User: The target is an SMI1/KNR4 family protein.

Target sequence: MKKSCRIFWFENEIVKQCVVSKDRFHKVSGNQWEKIYQTIAEKYADKTKTWKNGLHWANTNGYSPKSMKHFLGCYSVSYSTWFYDLPRIISEDGMVYFLIDRGGDLHDGECFWIFESHVPELVKVLELLNQTAFLNTGWPDYYLVSKKFRWIIGFNHHDIVTCVGEGLNTRFLKR

Starting binder: MSAEEIRELAREFARKLLRNRGLDPDISAEQLAGTIRRKGEQFVRIVLKQEPDAETLALAVEGFGEVFNAYVRARQ

Modelled complex:
């Protein structure tokens, strides 16, 4: 069955309710999207289990990202509070990439929206996302990535946070 | 809202979530149990709009558990 965007409501609800400026949270340009996505996929996607046009880096068979170089951990988290620790988990200043799985037709290659965001603004976005997604019976996976591609943080629909790379203070993900 | 109404609403919500996105069929029993509890809690807070007490959470967990466990077993 062909599927439309699973989170069609996201942009409208976030734009309406979040008090963020475009210079602190914005969608990347179409020209930049492809290069950013390919770099992330080359570095972090599980090449043995690729969905066509999708990111698949947490091993879906047994959920074993431990085989990835620089694997830091998987953490079961509180969906409502874990992201409040992001300013302490992410020690670098500046913006990060925020990728959110929108679903949709695999052949269009646009499985993700990609945004740039400062961490405080992203916390506001994630707070709203968790409430809005559940009310719309959606539960999208999303990813945070260093703009220098030094680390990735994944949050999936099992409420598991997975961290890979360098420079993350993962001690703040324990309870 | 009665206990049966809470369970049935949780079951319906769980079915809608799975139609939107399915569970990983290789999810461990421990991960699945954790996911069920967390989604039950999320349901009580967001849909029922109350802080989870033990009884209400148990009902939500029962409804989500019934649906999610059946989903995983069918795909084994």
């Amino acid at each position: 069955m062909k599927k439309s965007c699973r989170i069609f409501w996201f942009e409208n609800e976030i734009v309406k309710q979040c008090v963020v400026s475009k210079d602190r949270f914005h969608k990347v340009s179409g020209n930049q999207w492809e290069k950013i996505y390919q770099t992330i996929a080359e570095k972090y996607a599980d090449k043995t289990k690729t969905w066509k046009n999708g990111l698949h880096w947490a091993n879906t068979n047994g959920y074993s990202p431990k085989s990835m170089k620089h694997f830091l951990g998987c953490y079961s988290v509180s969906y409502s509070t874990w992201f409040y620790d992001l300013p302490r988990i992410i020690s670098e200043d500046g913006m990060v990439y925020f990728l959110i799985d929108r679903g949709g037709d695999l052949h269009d290659g646009e499985c993700f929206w990609i945004f740039e965001s400062h961490v405080p603004e992203l916390v506001k976005v994630l707070e709203l996302l968790n409430q809005t997604a559940f009310l719309n019976t959606g539960w999208p996976d999303y990813y945070l990535v260093s703009k220098k591609f030094r680390w990735i943080i994944g949050f999936n629909h099992h409420d598991i946070v997975t961290c890979v790379g360098e420079g993350l203070n993962t001690r703040f993900l324990k309870r | 809202m009665s206990a049966e109404e809470i369970r049935e609403l949780a079951r319906e919500f769980a079915r809608k979530l799975l139609r939107n996105r399915g569970l990983d069929p290789d999810i461990s029993a421990e991960q699945l149990a954790g996911t069920i509890r967390r989604k039950g809690e999320q349901f009580v807070r967001i849909v029922l709009k109350q802080e989870p007490d033990a009884e209400t959470l148990a009902l939500a967990v029962e409804g989500f558990g019934e649906v999610f466990n059946a989903y995983v077993r069918a795909r084994q």

Model: All structures, and all gains or losses in binding, are computed rather than measured.

User: If L17F/I27L/F64Y were the only difference from the starting binder, would binding remain the same?

Model: No, it is predicted to increase. In the binder's first helix, L17 lies against target F134, T137 and W139, whereas F17 meets W139 and H157, plausible partners for an aromatic ring. Binder position 27 still touches target H158, and position 64 still grazes F134. The edits share the credit, and this variant becomes the parent sequence.

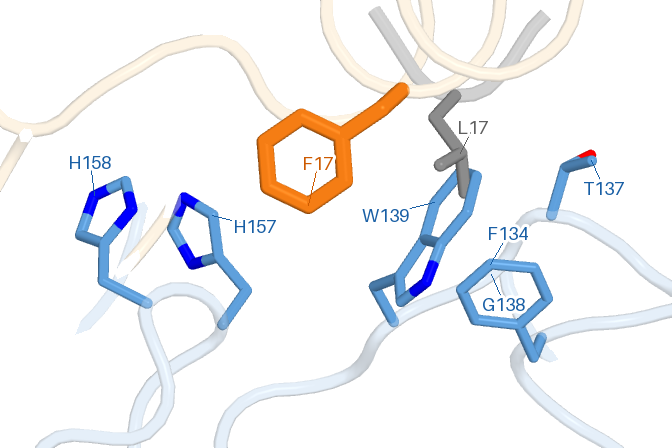
L17F near target F134, W139 and H157, with the old side chain gray, the new one orange and target residues blue. Each close-up shows one of several predicted models, with close polar atoms joined by dashes; the text goes by what most predictions agree on, which may be fewer bonds.

User: Is the F13M/L27T variant an upgrade or a downgrade?

Model: A large predicted downgrade. Binder F13 rests on target F134, and loop residue L27 on target H158. Both edits could weaken that packing, but the variant has no reliable pose to inspect.

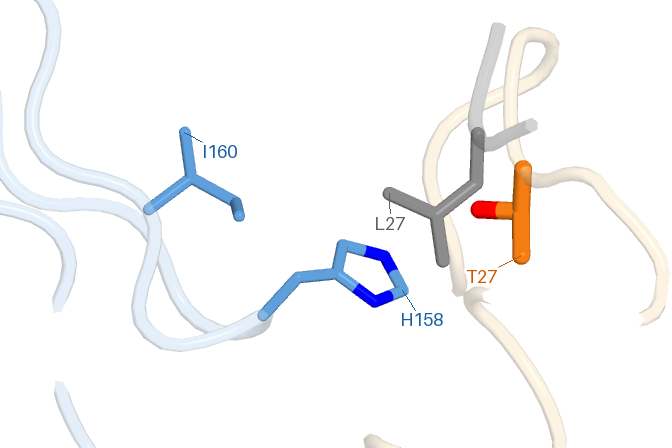
L27T beside target H158 and I160.

User: Can V47R be regarded as beneficial?

Model: No, it is predicted to be detrimental. V47, in the binder's second helix, contacts target F134. Arginine instead hydrogen-bonds to target N136 and the A133 backbone, while the binder shifts and its F17 leaves target W139. The polar contacts apparently fail to repay the lost hydrophobic packing.

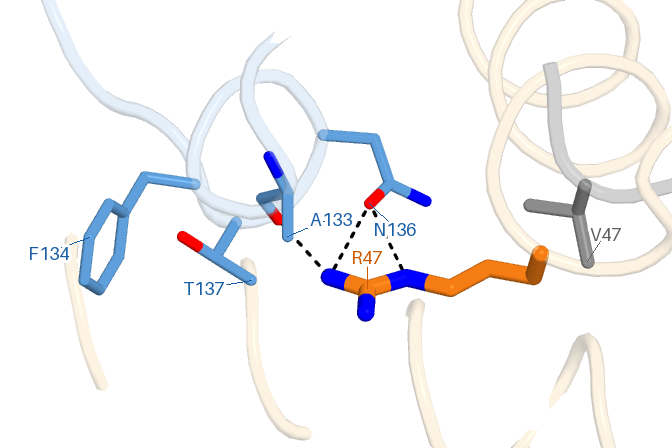
V47R near target A133, F134 and N136.

User: Would binding stay the same with F17V/Q42L?

Model: No, it is expected to decrease. Valine lacks the ring that meets target W139 and H157, and leucine cannot make binder Q42's hydrogen bond to target D159. Either loss could matter, though the variant's placement is uncertain.

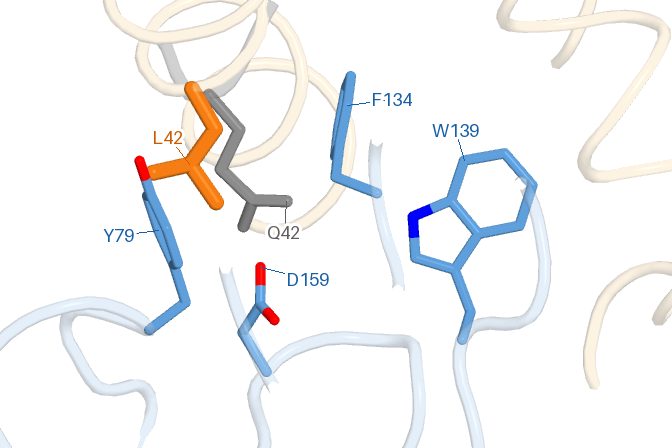
Q42L overlaid on the parent pose, near target Y79, F134 and D159.

User: Is F17A/L23M/V47K a step up or down?

Model: A step down in predicted binding. Binder A17 has no lasting contact, and K47 gives up target F134 to merely brush N136. Binder M23 settles against target H158 in a shifted pose, seemingly too little compensation for the lost packing.

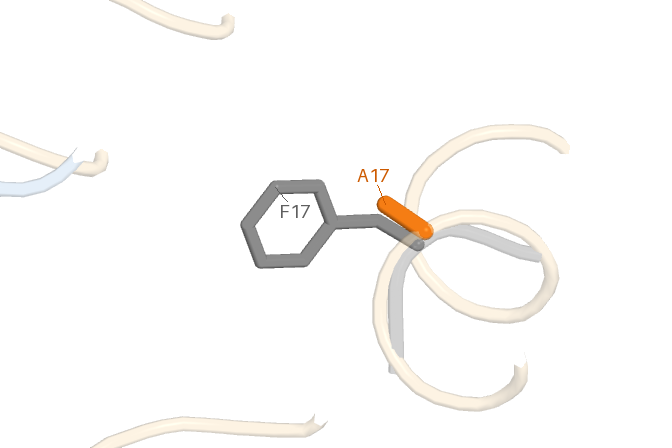
F17A, with the old binder superimposed on the new pose.

User: Does F13M/F17L help engage the target?

Model: No, it is predicted to be very harmful, and no dependable pose emerges. The binder loses the rings facing target F134, W139 and H157. Both variants containing F13M fare badly, suggesting that F13 matters, although neither isolates it.

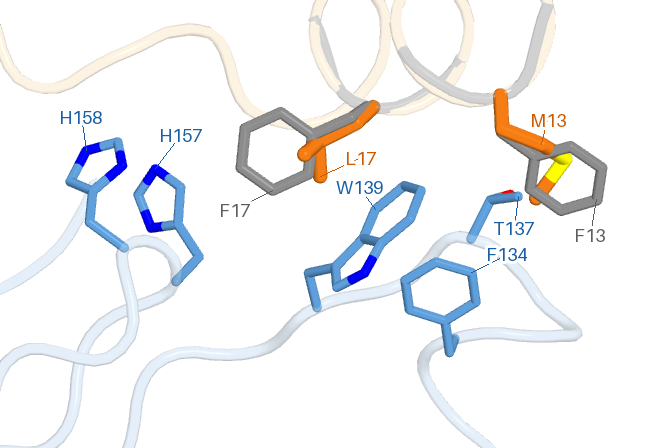
F13M/F17L overlaid on the parent pose, near target F134, W139 and H157.

User: Would R21E/G22N leave binding unchanged?

Model: No, predicted binding falls sharply. Binder R21 forms salt bridges with target D101 and D141, and the backbone of binder G22 hydrogen-bonds to target H157. Glutamate would probably repel those aspartates, and asparagine might strain the loop, but the new contacts are unresolved.

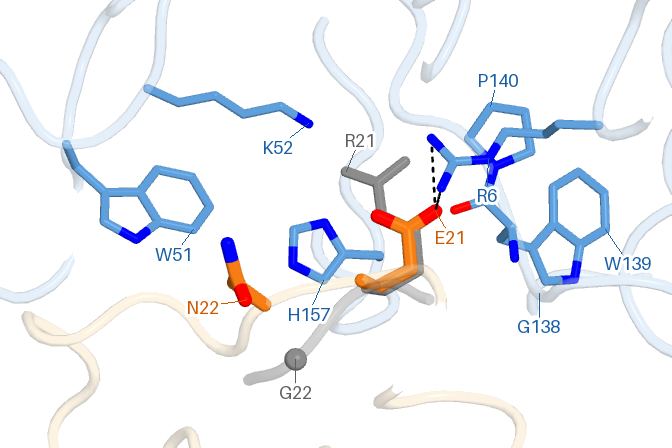
R21E/G22N near target R6, W139 and H157.

User: Is F17V/L27K/V47M an upgrade or a downgrade?

Model: A severe downgrade, as modelled. These edits alter the binder's packing against target W139, H157, H158 and F134 all at once. Without a trustworthy pose, their effects cannot be separated.

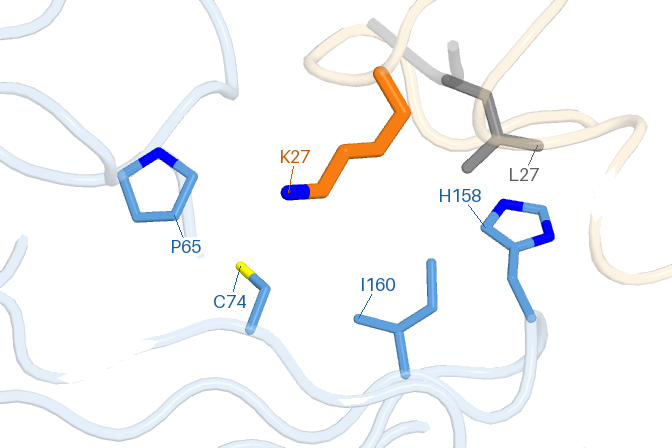
L27K overlaid on the parent pose, beside target H158 and I160.

User: Can R21H/I46N be considered beneficial?

Model: No, it is predicted to be strongly detrimental. Histidine, shorter and mostly neutral, is unlikely to keep binder R21's salt bridges. Asparagine puts a polar group where binder I46 meets target Y79, F134 and L135. Both explanations are inferences, since no clear pose emerges.

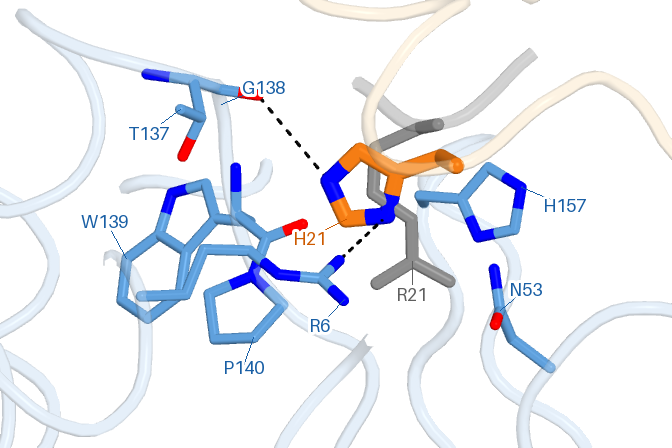
R21H near target R6, W139 and H157.

User: With L23Y/T35Y, would binding hold steady?

Model: No, it is expected to drop greatly. Binder L23 only skims target H158, while binder T35 sits against that residue and hydrogen-bonds to its backbone. Tyrosines may be too bulky here, though the variant cannot be placed reliably.

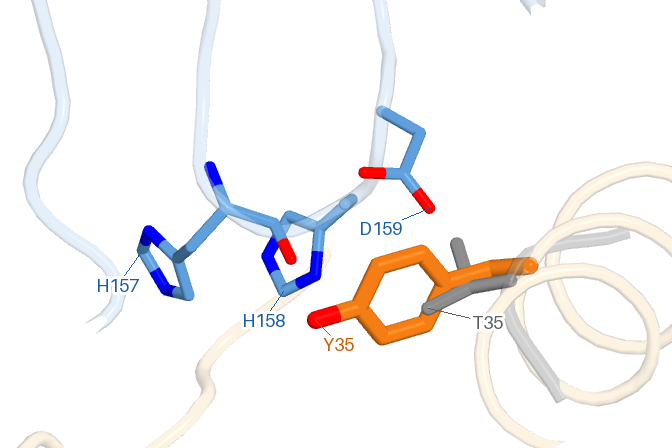
T35Y overlaid on the parent pose, beside target H157, H158 and D159.

User: Is D24E/D26E/I46F better or worse for binding?

Model: Worse, by prediction. Binder E24 touches target H158 but lacks D24's backbone hydrogen bond, and binder E26 reaches target T60. Binder F46 keeps target Y79 and F134 but loses L135. The losses may outweigh the added loop contact.

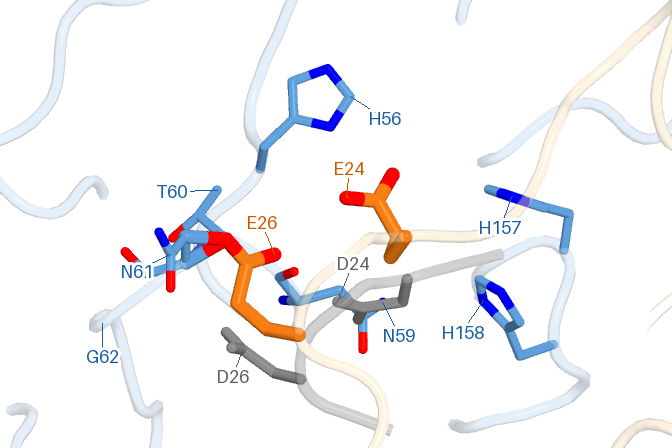
D24E/D26E near target T60, G62 and H158.

User: Is S28T/Q42R beneficial for engaging the target?

Model: Yes, the predicted benefit is large. Binder Q42 contacts target Y79, F134 and D159. R42 keeps Y79, reaches L135, and hydrogen-bonds to N136 and the backbones of N130 and T132. The pose shifts, bringing binder F13 and F17 onto target T137. Binder position 28 has no stable contact either way, so arginine's reach is a plausible explanation, but it is not tested alone. This becomes the parent sequence.

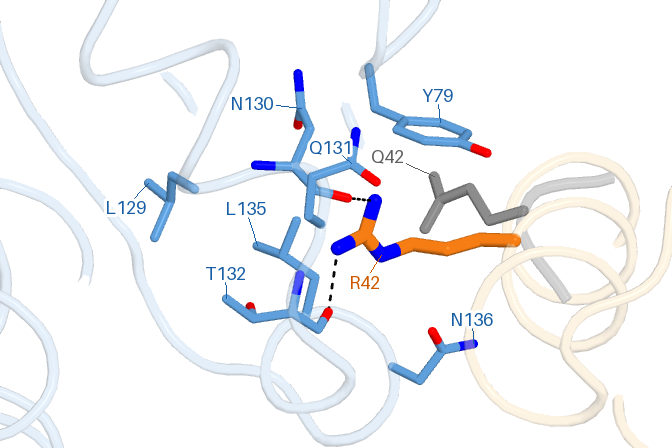
Q42R among target Y79, N130, T132, L135 and N136.

User: If G22N/D24F/K39Y were the only difference, would binding be the same?

Model: No, computed binding decreases steeply. Binder N22 and F24 add contacts, including target N53 and N156 respectively, but binder Y39 loses lysine's salt bridge to target D159. The pose also moves, taking binder F13 and K16 off target T137. The extra loop contacts apparently cannot compensate.

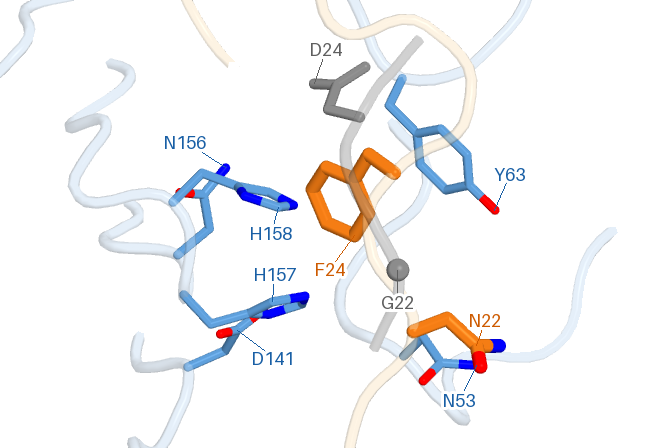
G22N/D24F near target N53, Y63, H157 and H158.

User: Is F17G an upgrade or a downgrade?

Model: A major predicted downgrade, with no convincing pose. In the parent sequence, F17 lies against target T137, G138 and H157. Glycine removes that side chain and may also destabilize the helix.

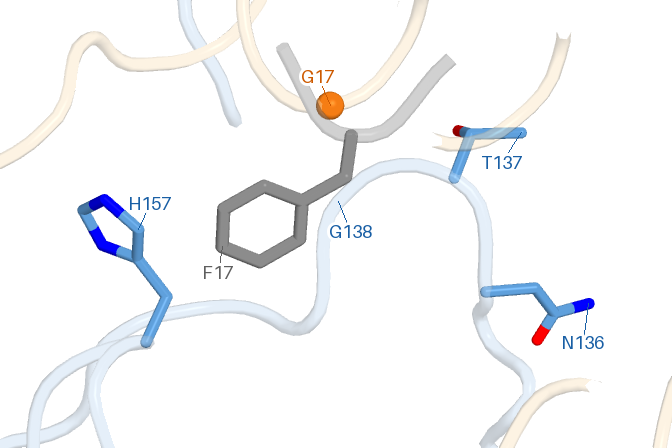
F17G beside target T137, G138 and H157.

User: Can K16A/T35S/I46R be regarded as helpful?

Model: No, it is modelled as highly detrimental. Binder A16 loses lysine's contact with target T137, while binder S35 preserves threonine's contacts with target H158. Binder R46 trades target T132 and A133 for L135 and a hydrogen bond to the N130 backbone. The shifted pose also pulls binder F13 and N20 from target T137, which may contribute.

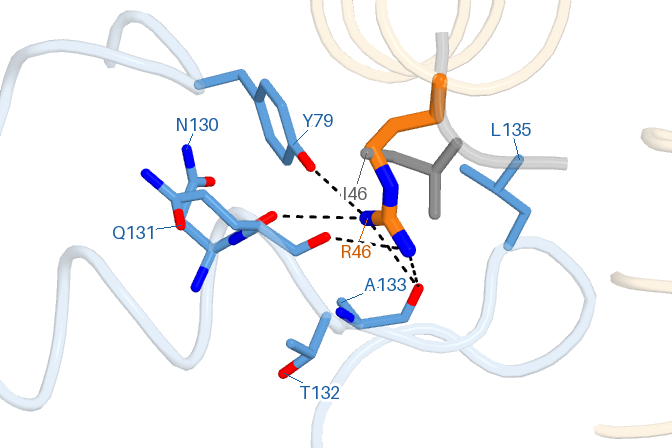
I46R near target N130, Q131 and L135.

User: Would K39R alone preserve binding?

Model: No, predicted binding decreases greatly. Arginine keeps the salt bridge to target D159 and the hydrogen bond to the H157 backbone, but bonds to L135 in place of N136. Hydrogen bonds from binder T35 to target H158 and from binder R42 to target N136 disappear. Charge alone seems insufficient, perhaps because the larger group disturbs its neighbors.

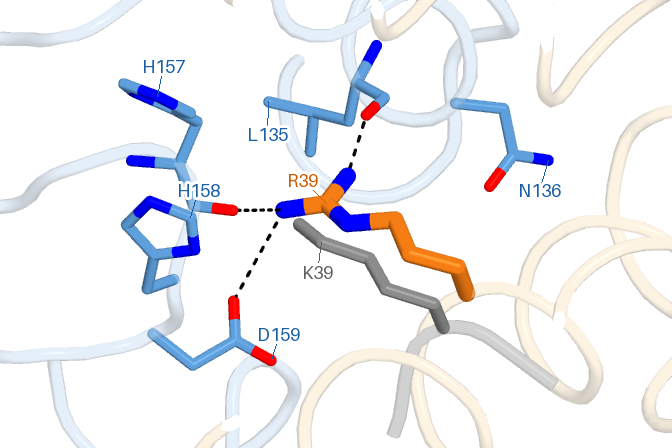
K39R near target L135, N136, H157 and D159.

User: Is R38S a step up or down?

Model: A predicted step up. Binder R38 forms a salt bridge with target D159 and hydrogen-bonds to the V77 and H158 backbones. Serine hydrogen-bonds to D159 and the V77 and Y79 backbones. As the pose shifts, binder Q31 gains target I160, and binder R21 loses target D101 but hydrogen-bonds to W139 and H157. A small polar residue may let the helix seat better. R38S joins the parent sequence.

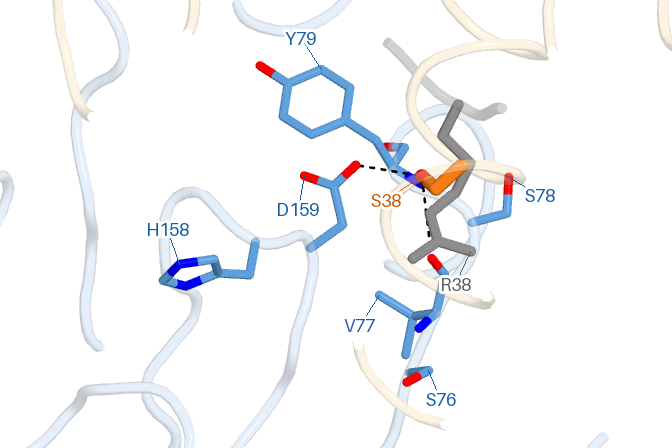
R38S beside target V77, Y79 and D159.

User: Can L18N/R42Q/V47Y be regarded as beneficial?

Model: Yes, it is predicted to be beneficial. Binder Y47 reaches target F134, where V47 has no steady partner in the parent sequence. Binder Q42 keeps target Y79, swaps L135 for F134, and hydrogen-bonds to N130 and W139. Binder F13, F43 and I46 also close around target F134, while binder position 18 makes no lasting contact. That hydrophobic cluster may explain the gain, though no edit is isolated. All three are kept.

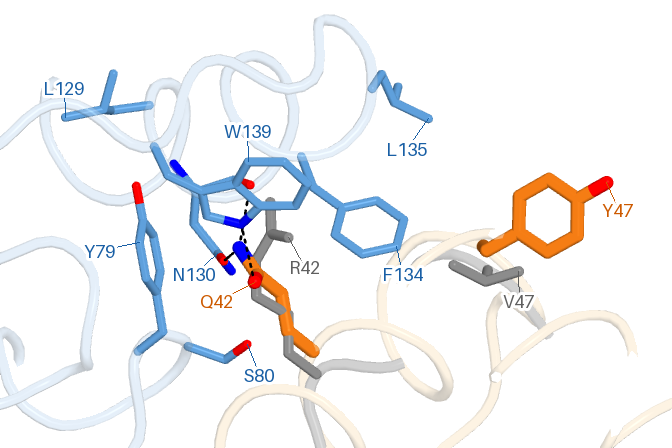
R42Q/V47Y near target Y79, N130, F134 and W139.

User: Which sequence ranks highest overall?

Model: That variant, which is predicted to bind far better than the start, with a confidently modelled interface. It differs from the start by L17F/L18N/I27L/S28T/R38S/V47Y/F64Y.

Its sequence: MSAEEIRELAREFARKFNRNRGLDPDLTAEQLAGTIRSKGEQFVRIYLKQEPDAETLALAVEGYGEVFNAYVRARQ

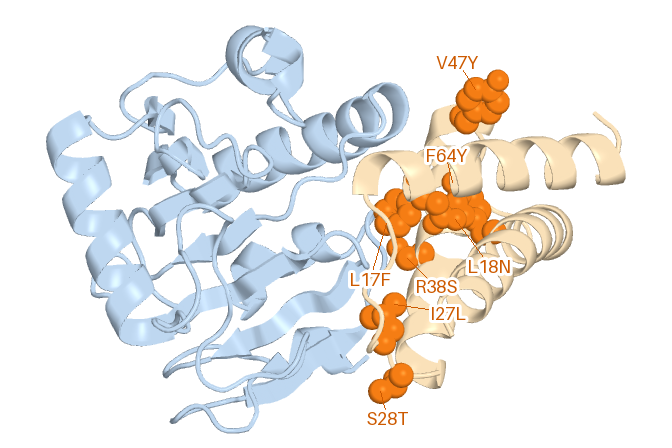
The whole final complex, with the target pale blue, the binder pale orange and side chains that differ from the start as orange spheres.

User: What does this target want from a binder?

Model: The predictions favor hydrophobic and aromatic side chains around target F134, supplied by binder F13, F43, I46 and Y47, plus a ring at binder position 17 against target W139 and H157. They favor binder R21 near target D141, and lysine at binder position 39 for target D159. Compact polar residues suit binder positions 35 and 38, where they hydrogen-bond to the target backbone, while binder L23, D24 and L27 cover target H158. Binder position 42 suits a long hydrogen-bonding side chain, glutamine or arginine depending on its surroundings.

On the binder, single edits argue against glycine at 17 and arginine at 39 or 47. Combined edits caution, less directly, against replacing F13, R21 or I46, or adding bulk at 22, 24 or 35.